The target is a Uma2 family endonuclease from Alsobacter.

Target sequence: MAEAAQAQAMMNVAEYLSFADAHPQQRFELLAGIPVAMAPATINHSQIAGNIDAACRRQVRDRGCQSYQGAGVASADEASFLPQPDVMVRCGPVDGRRRWVSDPIVVMEVLSPSTMADDRGYKLTTYMDFQSLRHLALVDQDEVRVEHWARSDQGVWSEGPEVLNSLESRLVLTAVGADLPLSEIYAGVTFR

Starting binder sequence: MESDKERTERELYESFSRFAVKLEKAFKKKVKETGDPEFQLLSFELIQEIYSKFEEFMERYSRR

Predicted complex (target, then binder):
Amino acid sequence: MAEAAQAQAMMNVAEYLSFADAHPQQRFELLAGIPVAMAPATINHSQIAGNIDAACRRQVRDRGCQSYQGAGVASADEASFLPQPDVMVRCGPVDGRRRWVSDPIVVMEVLSPSTMADDRGYKLTTYMDFQSLRHLALVDQDEVRVEHWARSDQGVWSEGPEVLNSLESRLVLTAVGADLPLSEIYAGVTFR
Amino acid sequence: MESDKERTERELYESFSRFAVKLEKAFKKKVKETGDPEFQLLSFELIQEIYSKFEEFMERYSRR
Repeated sequence: MAEAAQAQAMMNVAEYLSFADAHPQQRFELLAGIPVAMAPATINHSQIAGNIDAACRRQVRDRGCQSYQGAGVASADEASFLPQPDVMVRCGPVDGRRRWVSDPIVVMEVLSPSTMADDRGYKLTTYMDFQSLRHLALVDQDEVRVEHWARSDQGVWSEGPEVLNSLESRLVLTAVGADLPLSEIYAGVTFR
Repeated sequence: MESDKERTERELYESFSRFAVKLEKAFKKKVKETGDPEFQLLSFELIQEIYSKFEEFMERYSRR
């Protein structure tokens, strides 16, 4: 599906939203102008995303920030990109009727086999273009591993990720004052 | 306490990710410069294959 769509004319955000509304039983993201179907979540995926969202929401609310699951993100400079990250944190008021925000501070994606290349390739580098973004984390669902890129106060992204692969490790999101132990991120998750 | 195997896995993911991000940025820049949809498709497919092969290697290494 995605490969055939990639050979077609690119959509802008408005065209994409009309397309997505015409297909209400399937969730999509707009990646490089192409609507890409989102894989059904596994139980582990759902549990990990829920653990992260709950921990973030609890820790960031006193700074005027909020945690969102599956909210669309787009910028004025990227007319062809509207992902729906598993967890996103931003601060300040928002119009609850909007279909996307443009000022994420933290984005976290729980990796699945069908989307892993997208999350580590095009999506990762395109997220890095958001001027507001300070933290980007890729969270594996099949083993304990979090890959964390951080942006300095001077706007410079780390050259590679900090890889956290122990339950005793902590994902520290200084820009929003959150500190998430991997034991909490993976709480109740069983690996096979 | 990080084992030698865990340290190796961490370091390999860090190194591979650094390489892949640099490559993807180069492709993305060229796509923006040319607007060439064939190049965009080919580069997307290549990056997908590179990640897939790396994950395949890491899965086999992790089982040992």

None of these binders has been made or assayed; all structures and effects on binding are computed predictions.

The first variant changes Tyr51 to Asp in the binder's second helix and is expected to be a stronger binder. The tyrosine lies against the target's Ala117, Arg120 and Gly121 and hydrogen bonds to the Arg120 backbone. Aspartate keeps the Ala117 contact and forms a salt bridge with Arg120, while the binder's Ser17 gains a hydrogen bond to the target's Glu147. Pairing with the arginine's charge appears to be worth more than covering it with a ring. This variant becomes the parent sequence, on which further replacements are made.

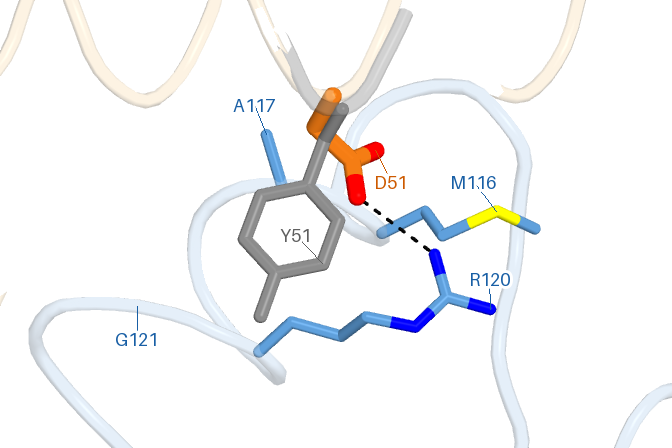
Tyr51 to Asp near the target's Ala117, Arg120 and Gly121, with the old side chain in gray, the new one in orange and target residues in blue. Each close-up shows one of several predicted models, with close polar atoms joined by dashes; the text goes by what most predictions agree on, which may be fewer bonds.

Changing Ser17 to Leu together with Phe44 to Ala is predicted to destabilize the complex severely, and no reliable binding mode emerges. In the parent sequence, Ser17 on the first helix bonds to the target's Glu147 and touches Trp149 and Pro161, while Phe44 on the second rests on the target's Tyr122. Leucine cannot form that hydrogen bond, and alanine gives up most of the hydrophobic surface. Either could be responsible, and neither is kept.

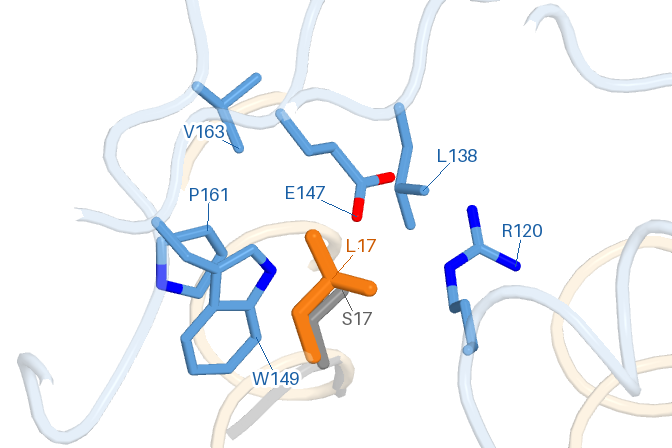
Ser17 to Leu, overlaid on the parent's pose, near the target's Glu147, Trp149 and Pro161.

With Arg18 to Lys and Asp51 to Tyr, predicted affinity is lower. Lys18 adds a salt bridge to the target's Glu159, but Tyr51 trades the bridge to the target's Arg120 for packing, and the binder's Ser17 loses its bond to Glu147. Because this undoes the first replacement, position 51 is the likelier cause. The parent sequence stands.

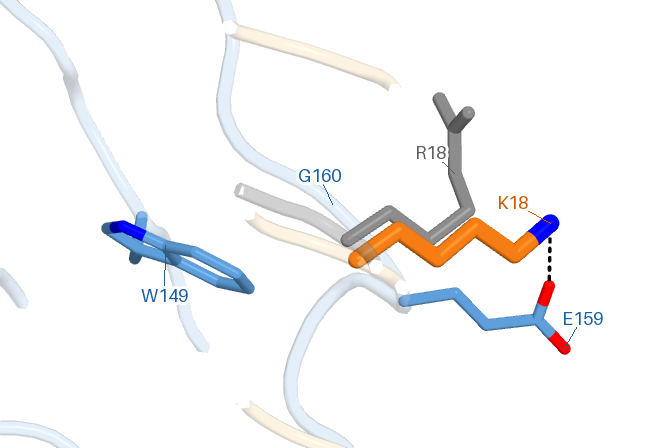
Arg18 to Lys beside the target's Glu159 and Gly160.

Combining Arg18 to Lys with Ser62 to Lys is predicted to stabilize the complex. Lys18 preserves the arginine's contacts with the target's Glu159 and Gly160 and again bridges to Glu159. Near the end of the second helix, Ser62 has no lasting contact, whereas the longer lysine reaches the target's Glu143 and pairs with it, despite the nearby positive charge of Arg145. This variant alone cannot divide the credit between the lysines. Both enter the parent sequence.

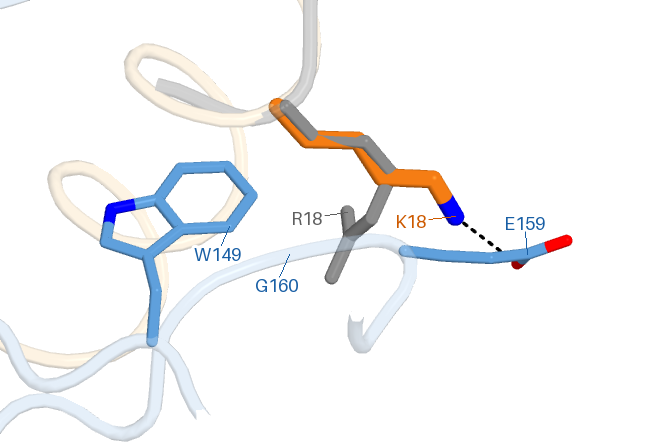
Arg18 to Lys, with the target's Trp149, Glu159 and Gly160.

The Lys18 to Tyr variant is expected to be a weaker binder. Tyrosine still lies against the target's Glu159 and Gly160 but has no charge to offer the glutamate, and a new contact between the binder's Ser17 and the target's Trp149 does not compensate. This acidic loop seems to prefer a positive neighbor, so Lys18 stays.

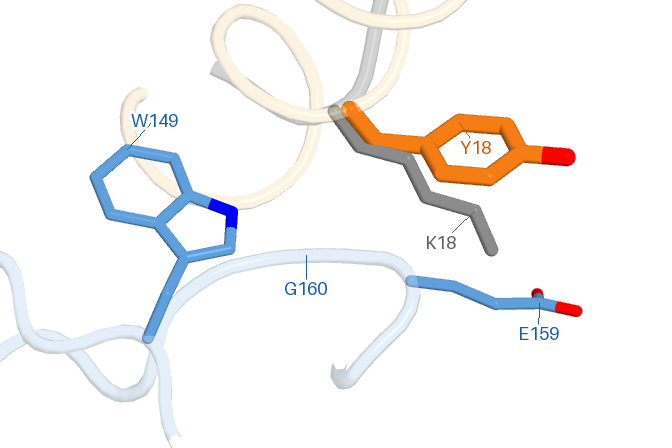
Lys18 to Tyr next to the target's Glu159 and Gly160.

Replacing Lys28 with Asn gives a much lower predicted affinity. From the first helix, the lysine reaches along a target helix, touching Tyr122, hydrogen bonding to Thr126 and the Thr125 backbone, and forming a salt bridge with Asp129. The short, neutral asparagine only grazes Thr125. Both reach and charge probably matter here, and the replacement is discarded.

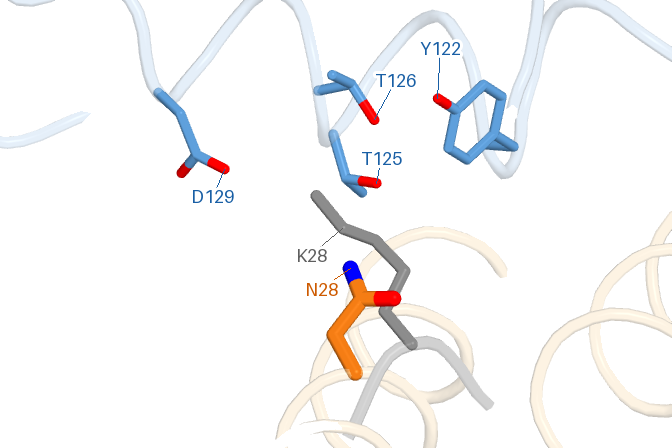
Lys28 to Asn facing the target's Tyr122, Thr125, Thr126 and Asp129.

Tyr13 to Arg is predicted to destabilize the complex greatly, leaving no dependable model of the bound state. This first-helix tyrosine fits against the target's Arg145 and Val163 and hydrogen bonds to Arg145. An arginine would remove the ring and put one positive charge beside another, a plausible reason for the loss. The parent sequence keeps Tyr13.

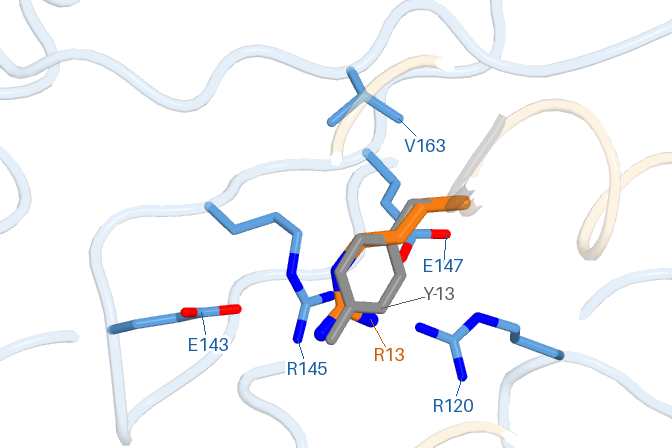
Tyr13 to Arg, superimposed on the parent's pose, near the target's Arg145 and Val163.

The variant carrying Lys18 to Arg and Phe44 to Arg is expected to be a far weaker binder, and its placement on the target is uncertain. Arg18 conserves the positive charge near the target's Glu159. Arg44, however, would bring a charge into the largely nonpolar patch that phenylalanine covers, formed by the target's Ala32, Met116, Ala117 and Tyr122. That is the more suspect change, although the two are not separated here. Both are dropped.

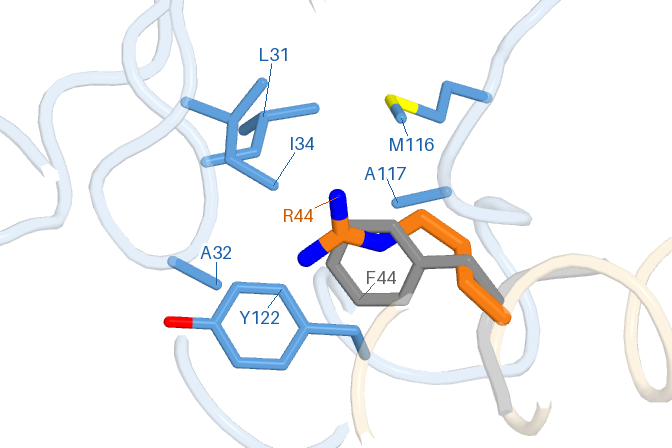
Phe44 to Arg, placed on the parent's pose, among the target's Ala32, Met116, Ala117 and Tyr122.

For Phe44 to Ile, predicted affinity is higher. Of the phenylalanine's partners on the target, isoleucine retains only Tyr122 in this model, and the binder's Leu41 loses touch with the target's Ile34. These reduced contacts do not explain the gain, though a compact hydrophobic side chain may fit more easily. Ile44 joins the parent sequence.

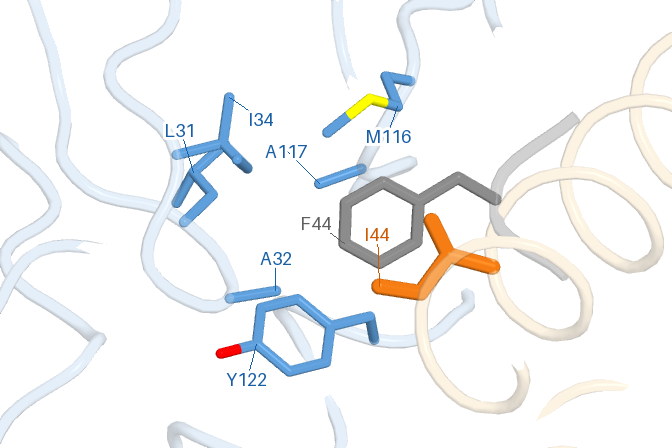
Phe44 to Ile, with the target's Ala32, Met116, Ala117 and Tyr122.

Changing Gln40 to Arg makes for a much weaker predicted binder, with no convincing bound arrangement. The glutamine, on the second helix, only brushes the target's Ala32 and Tyr122, so lost contacts hardly account for the effect. There may be no room for a longer, charged side chain. Gln40 is retained.

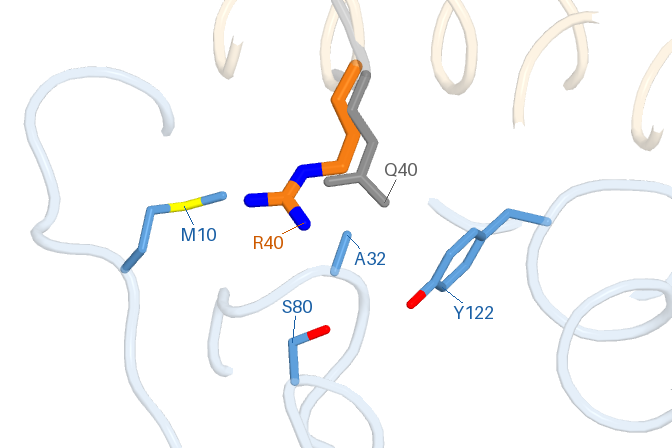
Gln40 to Arg, overlaid on the parent's pose, near the target's Ala32 and Tyr122.

Glu2 to Asp leaves predicted affinity essentially unchanged. In the binder's N-terminal loop, glutamate makes marginal contact with the target's Asn165, and aspartate makes none that persists. Hydrogen bonds appear from the binder's Arg10 and Gln48 to the target's Asn165 and Asp119, respectively, without evident benefit. The parent sequence remains as it is.

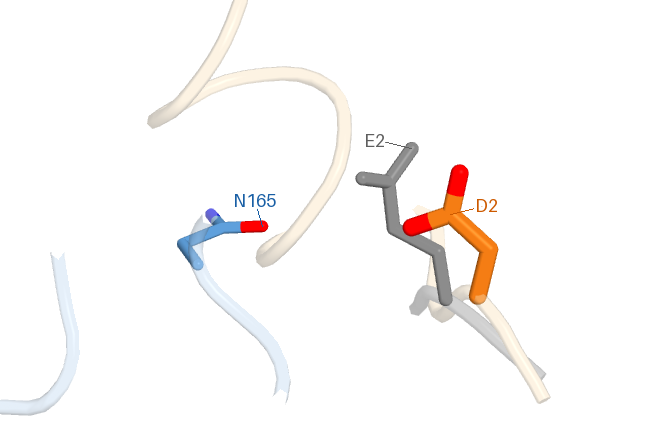
Glu2 to Asp and the target's Asn165.

Shortening Glu24 to Asp is predicted to stabilize the complex. On the first helix, glutamate lies against the target's Gly121, Tyr122 and Thr125 without hydrogen bonding. Aspartate accepts hydrogen bonds from Thr125 and the Tyr122 backbone, so the shorter chain seems to place the same carboxylate more suitably. The binder's Ala20 and Leu41 also come into contact with the target's Arg120 and Ile34, respectively. Asp24 is carried into the parent sequence.

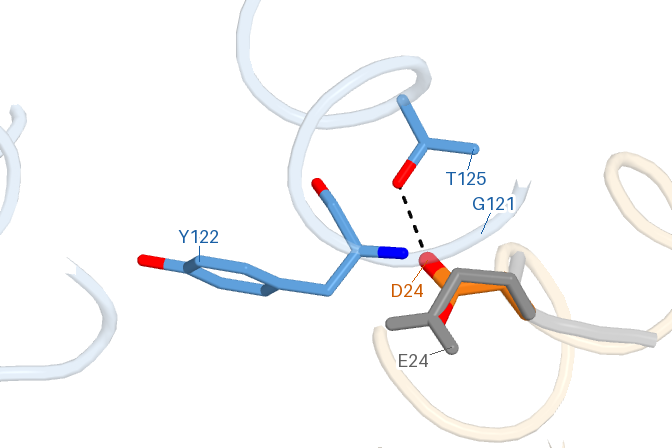
Glu24 to Asp against the target's Gly121, Tyr122 and Thr125.

With Tyr13 to Ala, predicted affinity falls sharply. Alanine scarcely reaches the target's Arg145 and Val163 and cannot make the hydrogen bond to Arg145. Since this replacement introduces no charge, the result suggests that the tyrosine's ring and hydroxyl are valuable in themselves. The variant is set aside.

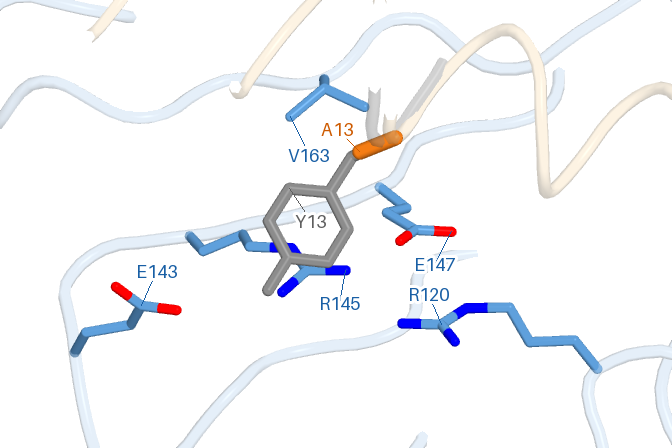
Tyr13 to Ala opposite the target's Arg145 and Val163.

Tyr13 to Arg combined with Val21 to Asp is expected to be a much weaker binder, for which no credible complex is found. Val21, on the first helix, nestles against the target's Thr125, Met128 and Trp149, where a carboxylate would probably be costly to bury. Yet Arg13 alone already causes a large predicted loss, so the effect of Asp21 remains unknown. Neither replacement is adopted.

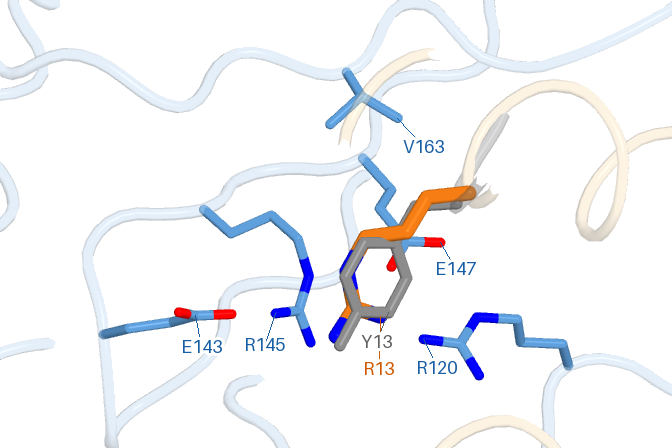
Tyr13 to Arg, laid onto the parent's pose, with the target's Glu143, Arg145 and Val163.

Enlarging Ala20 to Trp is predicted to destabilize the complex markedly. Both side chains touch the target's Arg120, but with tryptophan the binder's Phe16 loses its contact with that arginine, Ser17 loses its hydrogen bond to it, and Tyr13 no longer meets the target's Val163. The bulky ring appears to disturb the seating of the first helix, outweighing contacts gained by the binder's Ser17 and Lys28. Ala20 stays.

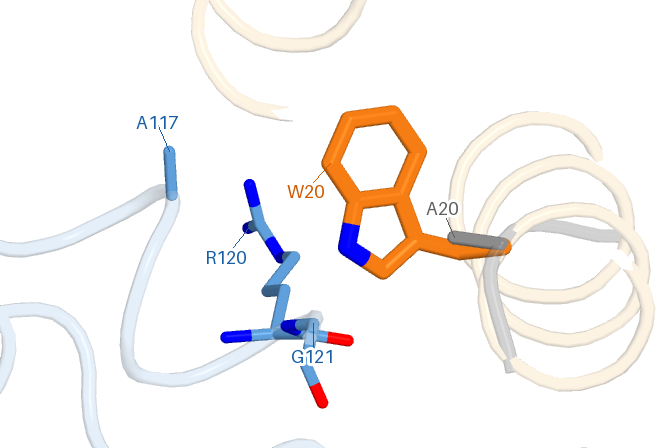
Ala20 to Trp beside the target's Ala117, Arg120 and Gly121.

Lys18 to Arg, made alone, has about the same predicted affinity as the parent sequence, which keeps its lysine. Arginine still lies on the target's Glu159 and Gly160, though without the salt bridge. Given the poorer result with tyrosine, positive charge seems to matter more than that particular bond. This also points to Lys62 for the earlier paired gain, and to Arg44 for the loss when it accompanied Arg18.

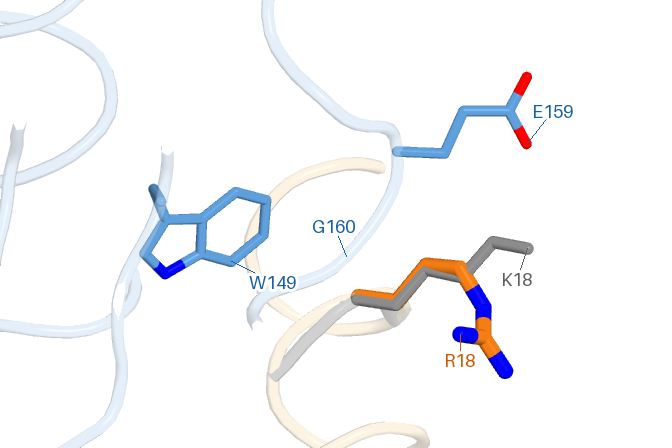
Lys18 to Arg near the target's Trp149, Glu159 and Gly160.

The best design carries Arg18 to Lys, Glu24 to Asp, Phe44 to Ile, Tyr51 to Asp and Ser62 to Lys. Its interface is modelled with confidence, and it is expected to be a far stronger binder than the starting design.

Final binder sequence: MESDKERTERELYESFSKFAVKLDKAFKKKVKETGDPEFQLLSIELIQEIDSKFEEFMERYKRR

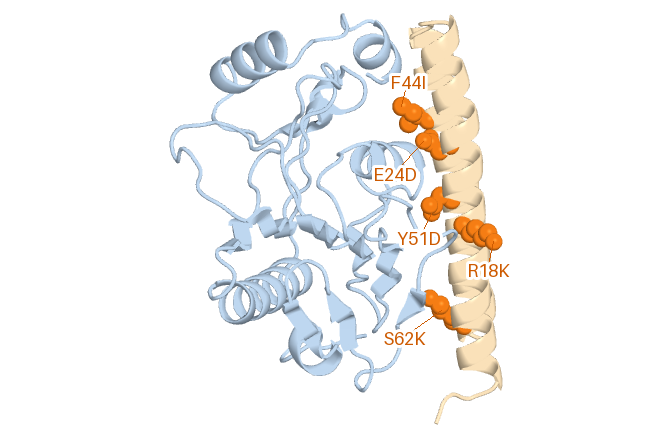
The final complex, with the target in pale blue, the binder in pale orange and side chains that differ from the start as orange spheres.

Against this target, the predictions favor a first helix with tyrosine at position 13 for the target's Arg145 and Val163, a small residue at 20 beside Arg120, aspartate at 24 for Thr125 and the Tyr122 backbone, and a long, positive lysine at 28 near Thr125, Thr126 and Asp129. Position 18 takes either lysine or arginine beside the target's Glu159. The binder's Ser17 and Val21 supply hydrogen bonds and nonpolar packing, respectively, though neither is varied alone. On the second helix, the predictions favor hydrophobic isoleucine at 44 against the target's Tyr122, aspartate at 51 for Arg120, and probably lysine at 62 for Glu143. They disfavor arginine at binder positions 13 and 40 and probably 44, a bulky ring at 20, tyrosine at 18 or 51, and shortening the side chains at 13 or 28.